Designing a nanobody against a LysR family regulator

The site on this LysR family transcriptional regulator from Corynebacterium glutamicum poses a problem of mixed chemistry. Its mostly helical surface sets small nonpolar side chains among acidic and basic ones, so a binder has to cover hydrocarbon without burying a charge that has no partner.

Target: MSIDLRNIELLVAAVDCRSITEGAQAVGLSLSAASSRITALEKKHGVSLLQRLRSGVVPTEAGEVVLIQSRRLLEQADLLTSAFQQHQKRTSNW

Starting nanobody: QVQLVESGGGLVQVGGSLRLSCVVSGSINPGGTMGWYRQAPGKRREMVADIIYSGSANYAGSVKGRFTISRDNAKKTSYLQMNNVKPEDTGVYYCRLIFLRDYWGQGTQVTVSS

Here is the predicted structure of the unmutated complex.
Amino acid sequence: MSIDLRNIELLVAAVDCRSITEGAQAVGLSLSAASSRITALEKKHGVSLLQRLRSGVVPTEAGEVVLIQSRRLLEQADLLTSAFQQHQKRTSNW
Amino acid sequence: QVQLVESGGGLVQVGGSLRLSCVVSGSINPGGTMGWYRQAPGKRREMVADIIYSGSANYAGSVKGRFTISRDNAKKTSYLQMNNVKPEDTGVYYCRLIFLRDYWGQGTQVTVSS
């Protein structure tokens, strides 16, 4: 099972904005690309993650559990990036 | 490096007004929910107000009608307008951003004097 961090960021952004449209914009995707990625994520794992309400987009029960782990994953990715930066010289060839 | 920096705290007389600001620094364009929380000495941190990306705001019952939250996305800033302040509004006010991660500011003191 593979996890794509870009799809995880999109999922979290959509929930945080309560809107797939605004979440897509926040991560630099078109609405159609964001909708396709969320649908594909749900299909790949066989779970419904988001539901539409009159007040906006919210996570399902499964989506809430996934969201908690998704935020932890993003935090760990940030720590990894920091580790690379801490061990780089002030000028790097690559 | 994302930081939330509160400003505008200080002394205010009962019945007066104060405006708090929270600026999100760094290369992030903040979406999501921005909020204000407060903590009085000996009490737990409590929600005061929040505002989701679409502009819908929620308030604690104790501040409804007196406080107004707003956001300016171009300036990456949220504001808490505090009107008709009461002694029970005294405490440290924290800015919060829920966007991809959960970010907190360092807090700014508000003291309501009689």
């Amino acid at each position: 099972m593979s996890i794509d961090l870009r799809n995880i960021e999109l999922l979290v952004a959509a929930v945080d904005c309560r809107s797939i449209t605004e979440g897509a914009q926040a991560v630099g995707l078109s609405l159609s690309a964001a909708s396709s990625r969320i649908t594909a994520l749900e299909k790949k794992h066989g779970v419904s993650l988001l539901q539409r309400l009159r007040s906006g987009v919210v996570p399902t029960e499964a989506g809430e559990v996934v969201l908690i782990q998704s935020r932890r994953l993003l935090e760990q990715a940030d720590l990894l990036t920091s580790a690379f930066q801490q061990h780089q010289k002030r000028t790097s060839n690559w | 490096q994302v930081q939330l920096v509160e400003s505008g705290g200080g002394l205010v007389q009962v019945g007066g007004s104060l405006r708090l600001s929270c600026v999100v620094s760094g290369s992030i364009n903040p979406g999501g929910t921005m909020g204000w929380y407060r903590q009085a000495p000996g009490k737990r941190r409590e929600m005061v107000a929040d505002i989701i990306y679409s502009g819908s705001a929620n308030y604690a019952g104790s501040v409804k009608g007196r406080f107004t939250i707003s956001r300016d996305n171009a300036k990456k800033t949220s504001y808490l307008q505090m009107n008709n302040v009461k002694p029970e509004d005294t405490g440290v006010y924290y800015c919060r951003l829920i966007f991809l991660r959960d970010y907190w500011g360092q807090g700014t003191q508000v003291t309501v004097s009689s």

Residues are numbered sequentially along each chain, not by an antibody scheme. All structures and outcomes here are computed rather than measured, and may be mistaken.

At the start, the binder's CDR2 lies against target C17, R18 and E22. Its CDR3 covers target E9, V12, A13 and A26 and reaches D16, L74 and D78. Each round makes replacements in the binder and compares the result with the incumbent, the best design so far.

Round 1. I52W, L100N and R101L are made together. I52 rests on target R18, and L100 covers target E9, V12 and A13 while its backbone hydrogen-bonds to D16. R101 touches target L74, hydrogen-bonds to its backbone and pairs with D78. Predicted binding is reduced, and the starting design stays. The variant cannot be placed reliably on the target. Lost nonpolar cover, a lost salt bridge or the bulk of tryptophan could each be responsible.

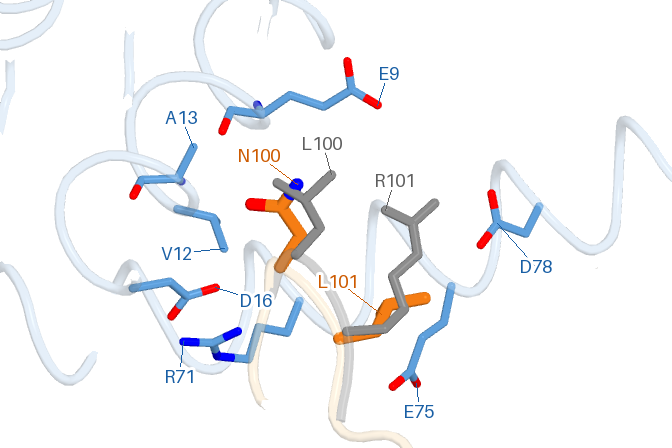
L100N and R101L, laid onto the earlier design's pose, near target E9, V12, A13, D16 and D78, with old side chains gray, new ones orange and target residues blue. These views use one predicted model apiece and draw its polar contacts as dashes; the description keeps to bonds found in a majority of the models.

Round 2. Next come G31F, I52V and Y53N. G31 grazes target C17, I52 contacts R18, and Y53 lies across C17 and E22. The calculation favors this set, which becomes the incumbent. F31 reaches target A26, V52 stays against R18, and N53 hydrogen-bonds to E22. Two unchanged binder residues also engage: T33 hydrogen-bonds to the backbone of target D16, and D50 forms a salt bridge with R18. The loops may be seating more closely, though no single replacement can take the credit.

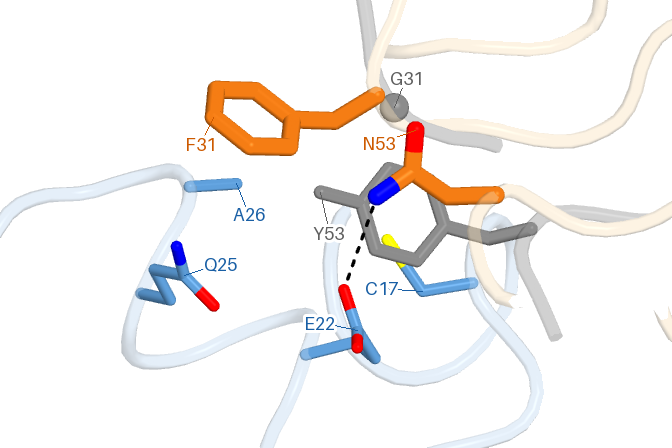
G31F and Y53N beside target C17, E22, Q25 and A26.

Round 3. I98L alters a CDR3 residue that leans on target D16. It is predicted to stabilize the complex and is carried forward. L98 keeps that contact and also touches target R71. Leucine has the same volume as isoleucine but branches farther from the backbone, which probably fits this space better.

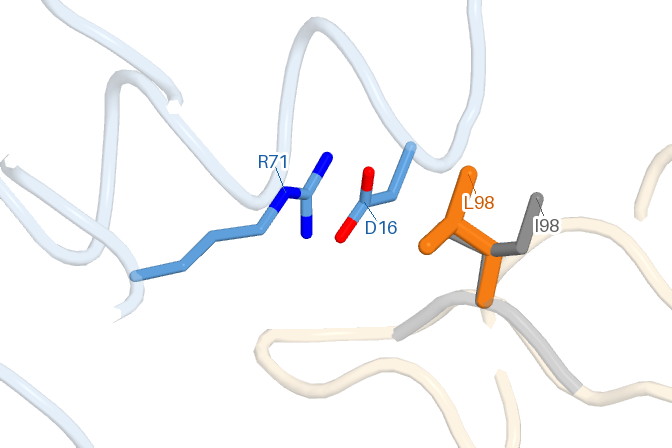
I98L with target D16 and R71.

Round 4. L98W is paired with R101K. L98 sits against target D16 and R71, while R101 engages L74 and D78. The pair scores far below the incumbent, and no dependable bound structure emerges. Lysine preserves the charge, so the much larger tryptophan is the likelier cause, although the effects are not separated here.

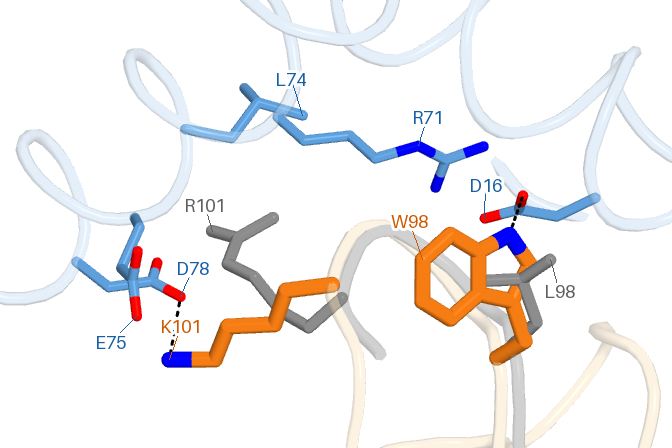
L98W and R101K near target D16, R71, L74 and D78.

Round 5. T33F replaces the threonine that hydrogen-bonds to the backbone of target D16 through both its main chain and its hydroxyl. This is expected to hurt binding badly and is dropped. The main-chain bond survives, but the hydroxyl bond is gone, as is the salt bridge from binder D50 to target R18. Added contacts from binder F99 to A13 and R101 to D78 do not compensate. The ring probably crowds the neighboring charge pair.

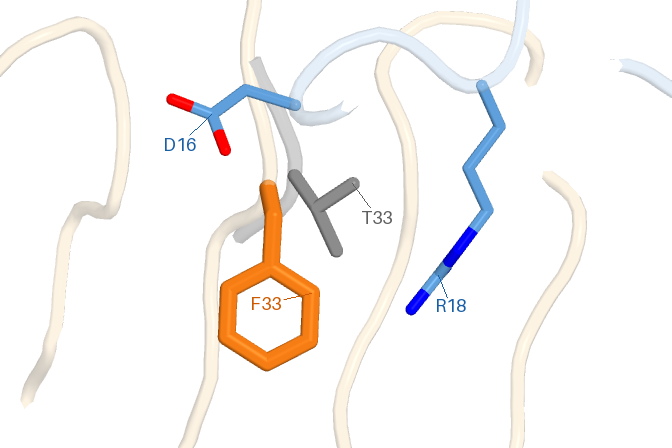
T33F beside target D16 and R18.

Round 6. T33R and V52I change the residues that meet the target's D16 backbone and R18 side chain, respectively. The calculation strongly disfavors them. I52 still contacts R18 and binder F99 gains A13, but R33 loses the hydrogen bonds to D16 and brings a positive charge close to R18. The D50 salt bridge disappears again. Repulsion and crowding from the new arginine are plausible causes, though V52I may contribute.

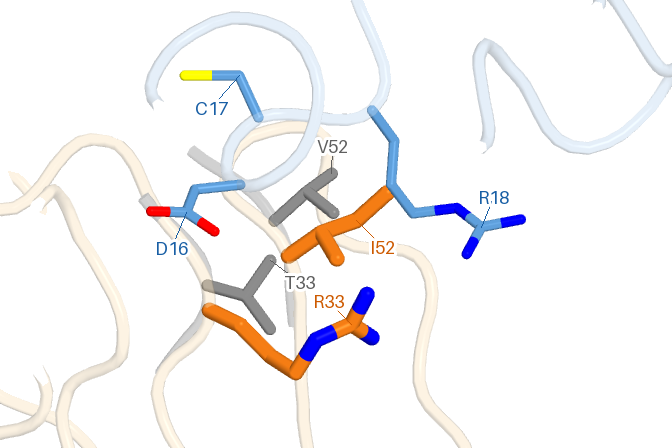
T33R and V52I with target D16, C17 and R18.

Round 7. D50S swaps the aspartate paired with target R18 for a small neutral residue. Predicted binding is greatly reduced, and D50 is retained. The variant has no convincing position on the target. Since this is the only replacement, it suggests that the salt bridge anchors the interface.

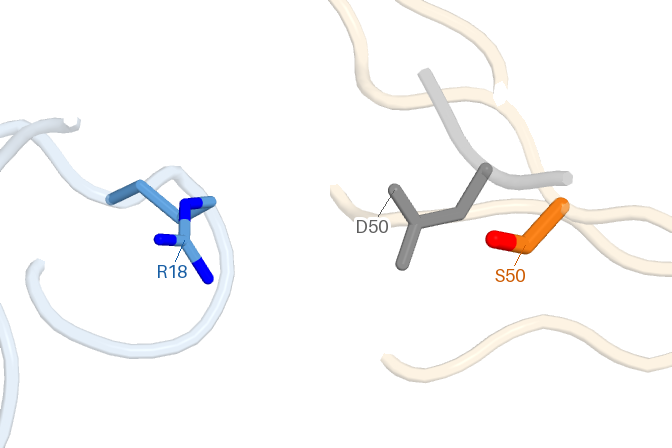
D50S next to target R18.

Round 8. L98F puts an aromatic ring where leucine meets target D16 and R71. It is predicted to destabilize the complex severely, and the model settles on no trustworthy arrangement. Together with round 4, this suggests that the space accepts a branched aliphatic side chain but is too tight for a ring.

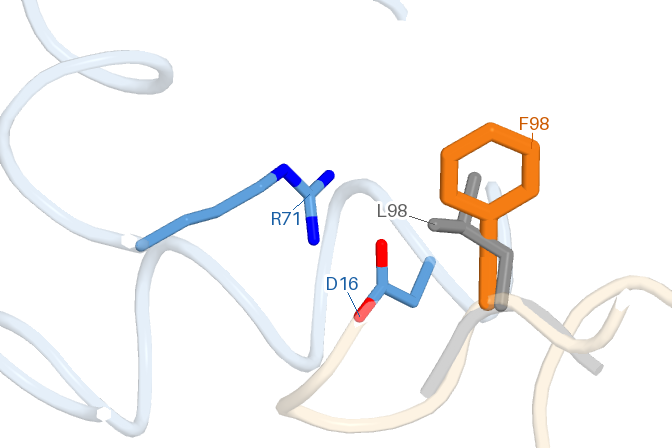
L98F with target D16 and R71.

Round 9. T33S is combined with R101K. T33 bonds to the backbone of target D16, and R101 contacts L74 and pairs with D78. Predicted binding is improved, and both replacements enter the incumbent. S33 keeps only the main-chain bond to D16, and K101 keeps the salt bridge while releasing L74. Elsewhere, binder F31 gains target Q25, F99 gains A13, and the L100 backbone hydrogen-bonds to R71. The smaller side chains may let the loops settle, but their shares of the gain are unknown. The result also points further toward tryptophan as the trouble in round 4.

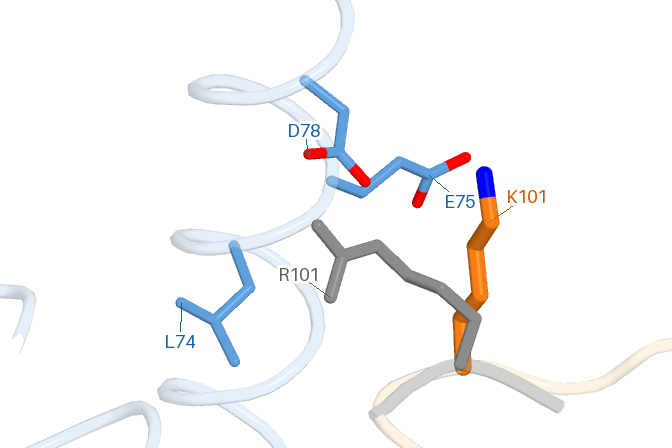
R101K near target L74, E75 and D78.

Round 10. S33N and D50G act on the residue bonded to the target's D16 backbone and on the partner of R18. The variant scores far below the incumbent and yields no reliable complex. Losing the acid could be enough, as in round 7, so little can be concluded about asparagine at position 33.

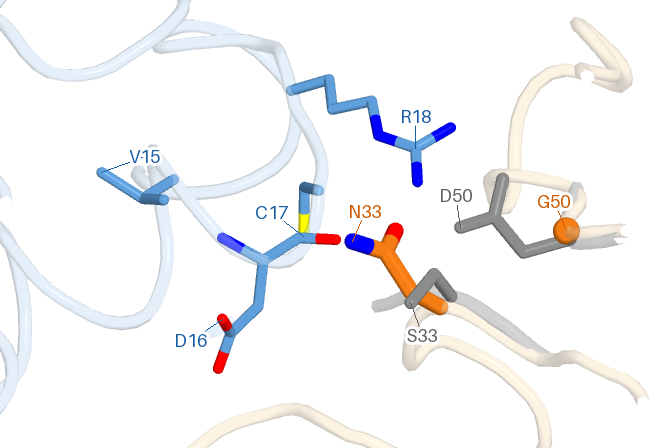
S33N and D50G, laid onto the earlier design's pose, near target D16, C17 and R18.

Round 11. G32N and N58P change residues at the margin of contact: G32 brushes target D16 and C17, and N58 brushes R18. They are expected to hurt considerably and are discarded. P58 rests against R18, but N32 finds no lasting partner, and binder S33 loses its main-chain bond to D16. Glycine may permit a backbone shape that this bond needs, though proline could also distort its own strand.

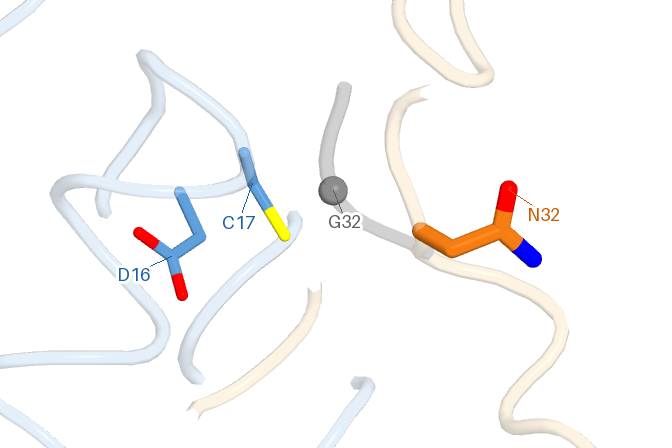
G32N beside target D16 and C17.

Round 12. P30I, F31K and N53S come together. P30 has no consistent target contact, F31 covers target Q25 and A26, and N53 by now only skims E22. The calculation disfavors the set. K31 keeps A26 and forms a salt bridge with E22 but gives up Q25, while I30 and S53 contact as little as their predecessors. An exposed charge pair may be worth less than aromatic packing, or the loop may miss the stiffness of proline.

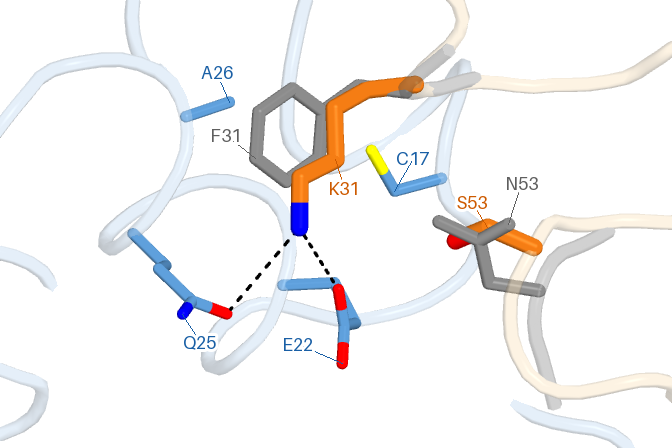
F31K and N53S with target C17, E22, Q25 and A26.

Round 13. F99Y and K101Y introduce tyrosines into CDR3, where F99 lies over target A13 and A26 and K101 pairs with D78. Predicted binding is reduced, so the incumbent stands. Y99 keeps both alanine contacts. Y101 lies along target L74, E75 and D78 and hydrogen-bonds to D78 and the L74 backbone, while binder F31 loses Q25. The broader contact may not repay the lost salt bridge, or the hydroxyl of Y99 may be costly to bury.

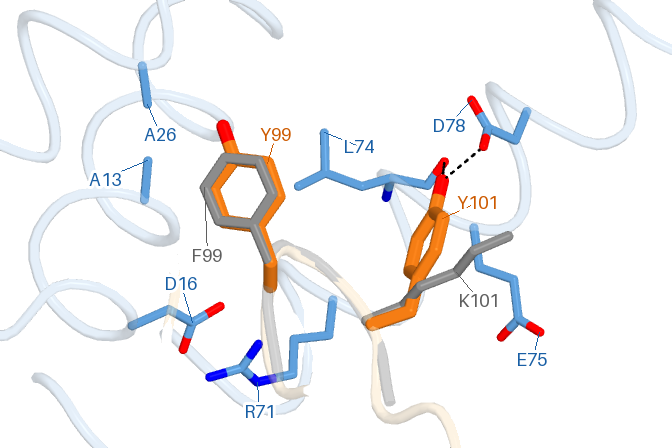
F99Y and K101Y near target A13, A26, L74, E75 and D78.

Round 14. L100V shortens the side chain covering target E9, V12 and A13, at a position whose backbone bonds to D16 and R71. The calculation disfavors it by a wide margin. V100 keeps those hydrogen bonds and touches V12 and L74, but loses E9 and A13. Leucine's reach across this helix therefore seems to matter, beyond its being nonpolar.

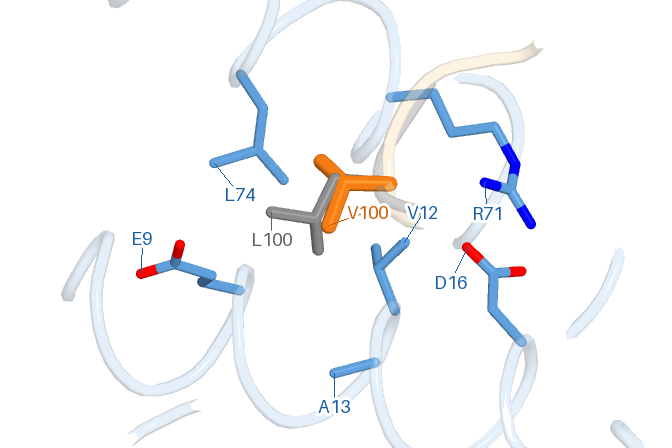
L100V with target E9, V12, A13, D16, R71 and L74.

Round 15. S56M accompanies F99Q. S56 lightly touches target R18 and S55, and F99 covers A13 and A26. The pair is predicted to destabilize the complex substantially. M56 settles against S55, but Q99 leaves both alanines and only grazes D16. Binder F31 gains A13 and loses Q25, and L98 parts from D16. A polar amide is probably a poor substitute for a ring on this nonpolar patch, though the methionine is not tested alone.

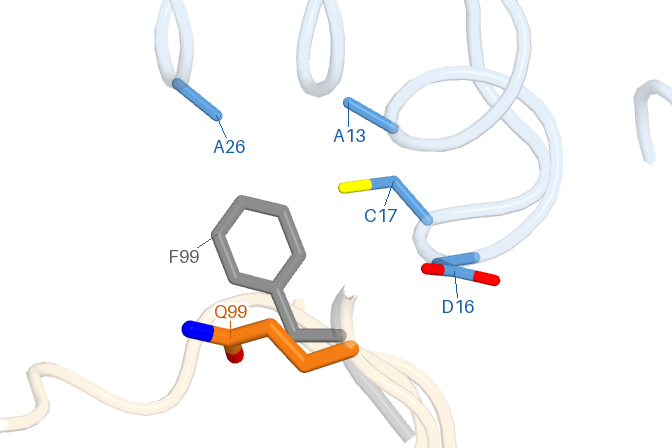
F99Q near target A13, D16, C17 and A26.

Round 16. F31G, N53Y and K101R restore starting residues. F31 covers target Q25 and A26, N53 barely reaches E22, and K101 pairs with D78. The combination scores far below the incumbent, and its placement on the target is uncertain. Losing the F31 ring is a plausible cause, but all these residues are present in the starting complex, so their effects may depend on the other replacements now in place.

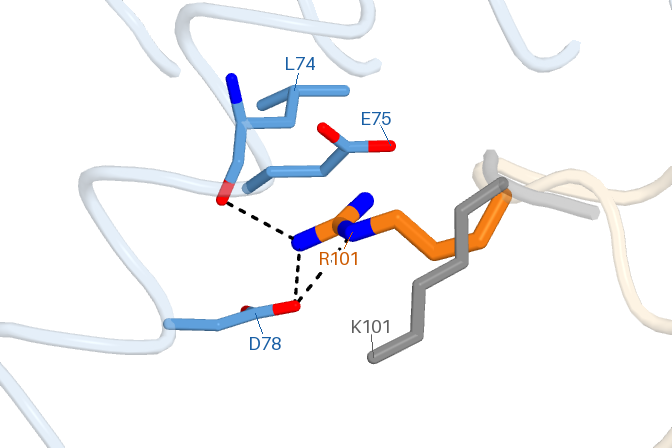
K101R beside target L74, E75 and D78.

The best design overall is the one from round 9, carrying G31F, T33S, I52V, Y53N, I98L and R101K. Its predicted binding is far better than that of the start, and its modelled interface is moderately confident. In that model, L98 keeps its contact with target D16, though the one with R71 is no longer evident.

Final nanobody: QVQLVESGGGLVQVGGSLRLSCVVSGSINPFGSMGWYRQAPGKRREMVADIVNSGSANYAGSVKGRFTISRDNAKKTSYLQMNNVKPEDTGVYYCRLLFLKDYWGQGTQVTVSS

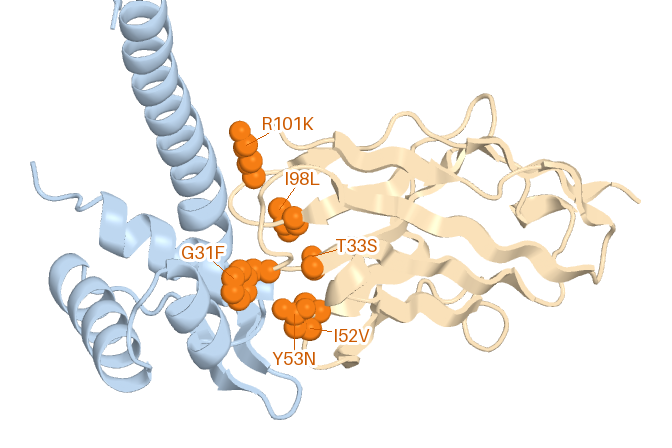
The whole final complex, with the target pale blue, the binder pale orange and side chains that differ from the start as orange spheres.

The predictions favor a nonpolar center flanked by complementary charges. At the center, binder L100 spans target E9, V12 and A13, F99 covers A13 and A26, and F31 extends the cover to Q25, with leucine at 98 against D16. On one flank, aspartate at binder position 50 pairs with target R18, with V52 alongside. On the other, lysine or arginine at 101 pairs with target D78. A small residue at 33, such as serine or threonine, suits the main-chain bond to target D16, and glycine at 32 may support it.

The calculations argue most clearly against removing the acid at 50, shortening L100, or placing an aromatic ring at 33 or 98. Combined replacements also caution against a positive charge near target R18, a polar residue at 99 and a neutral one at 101.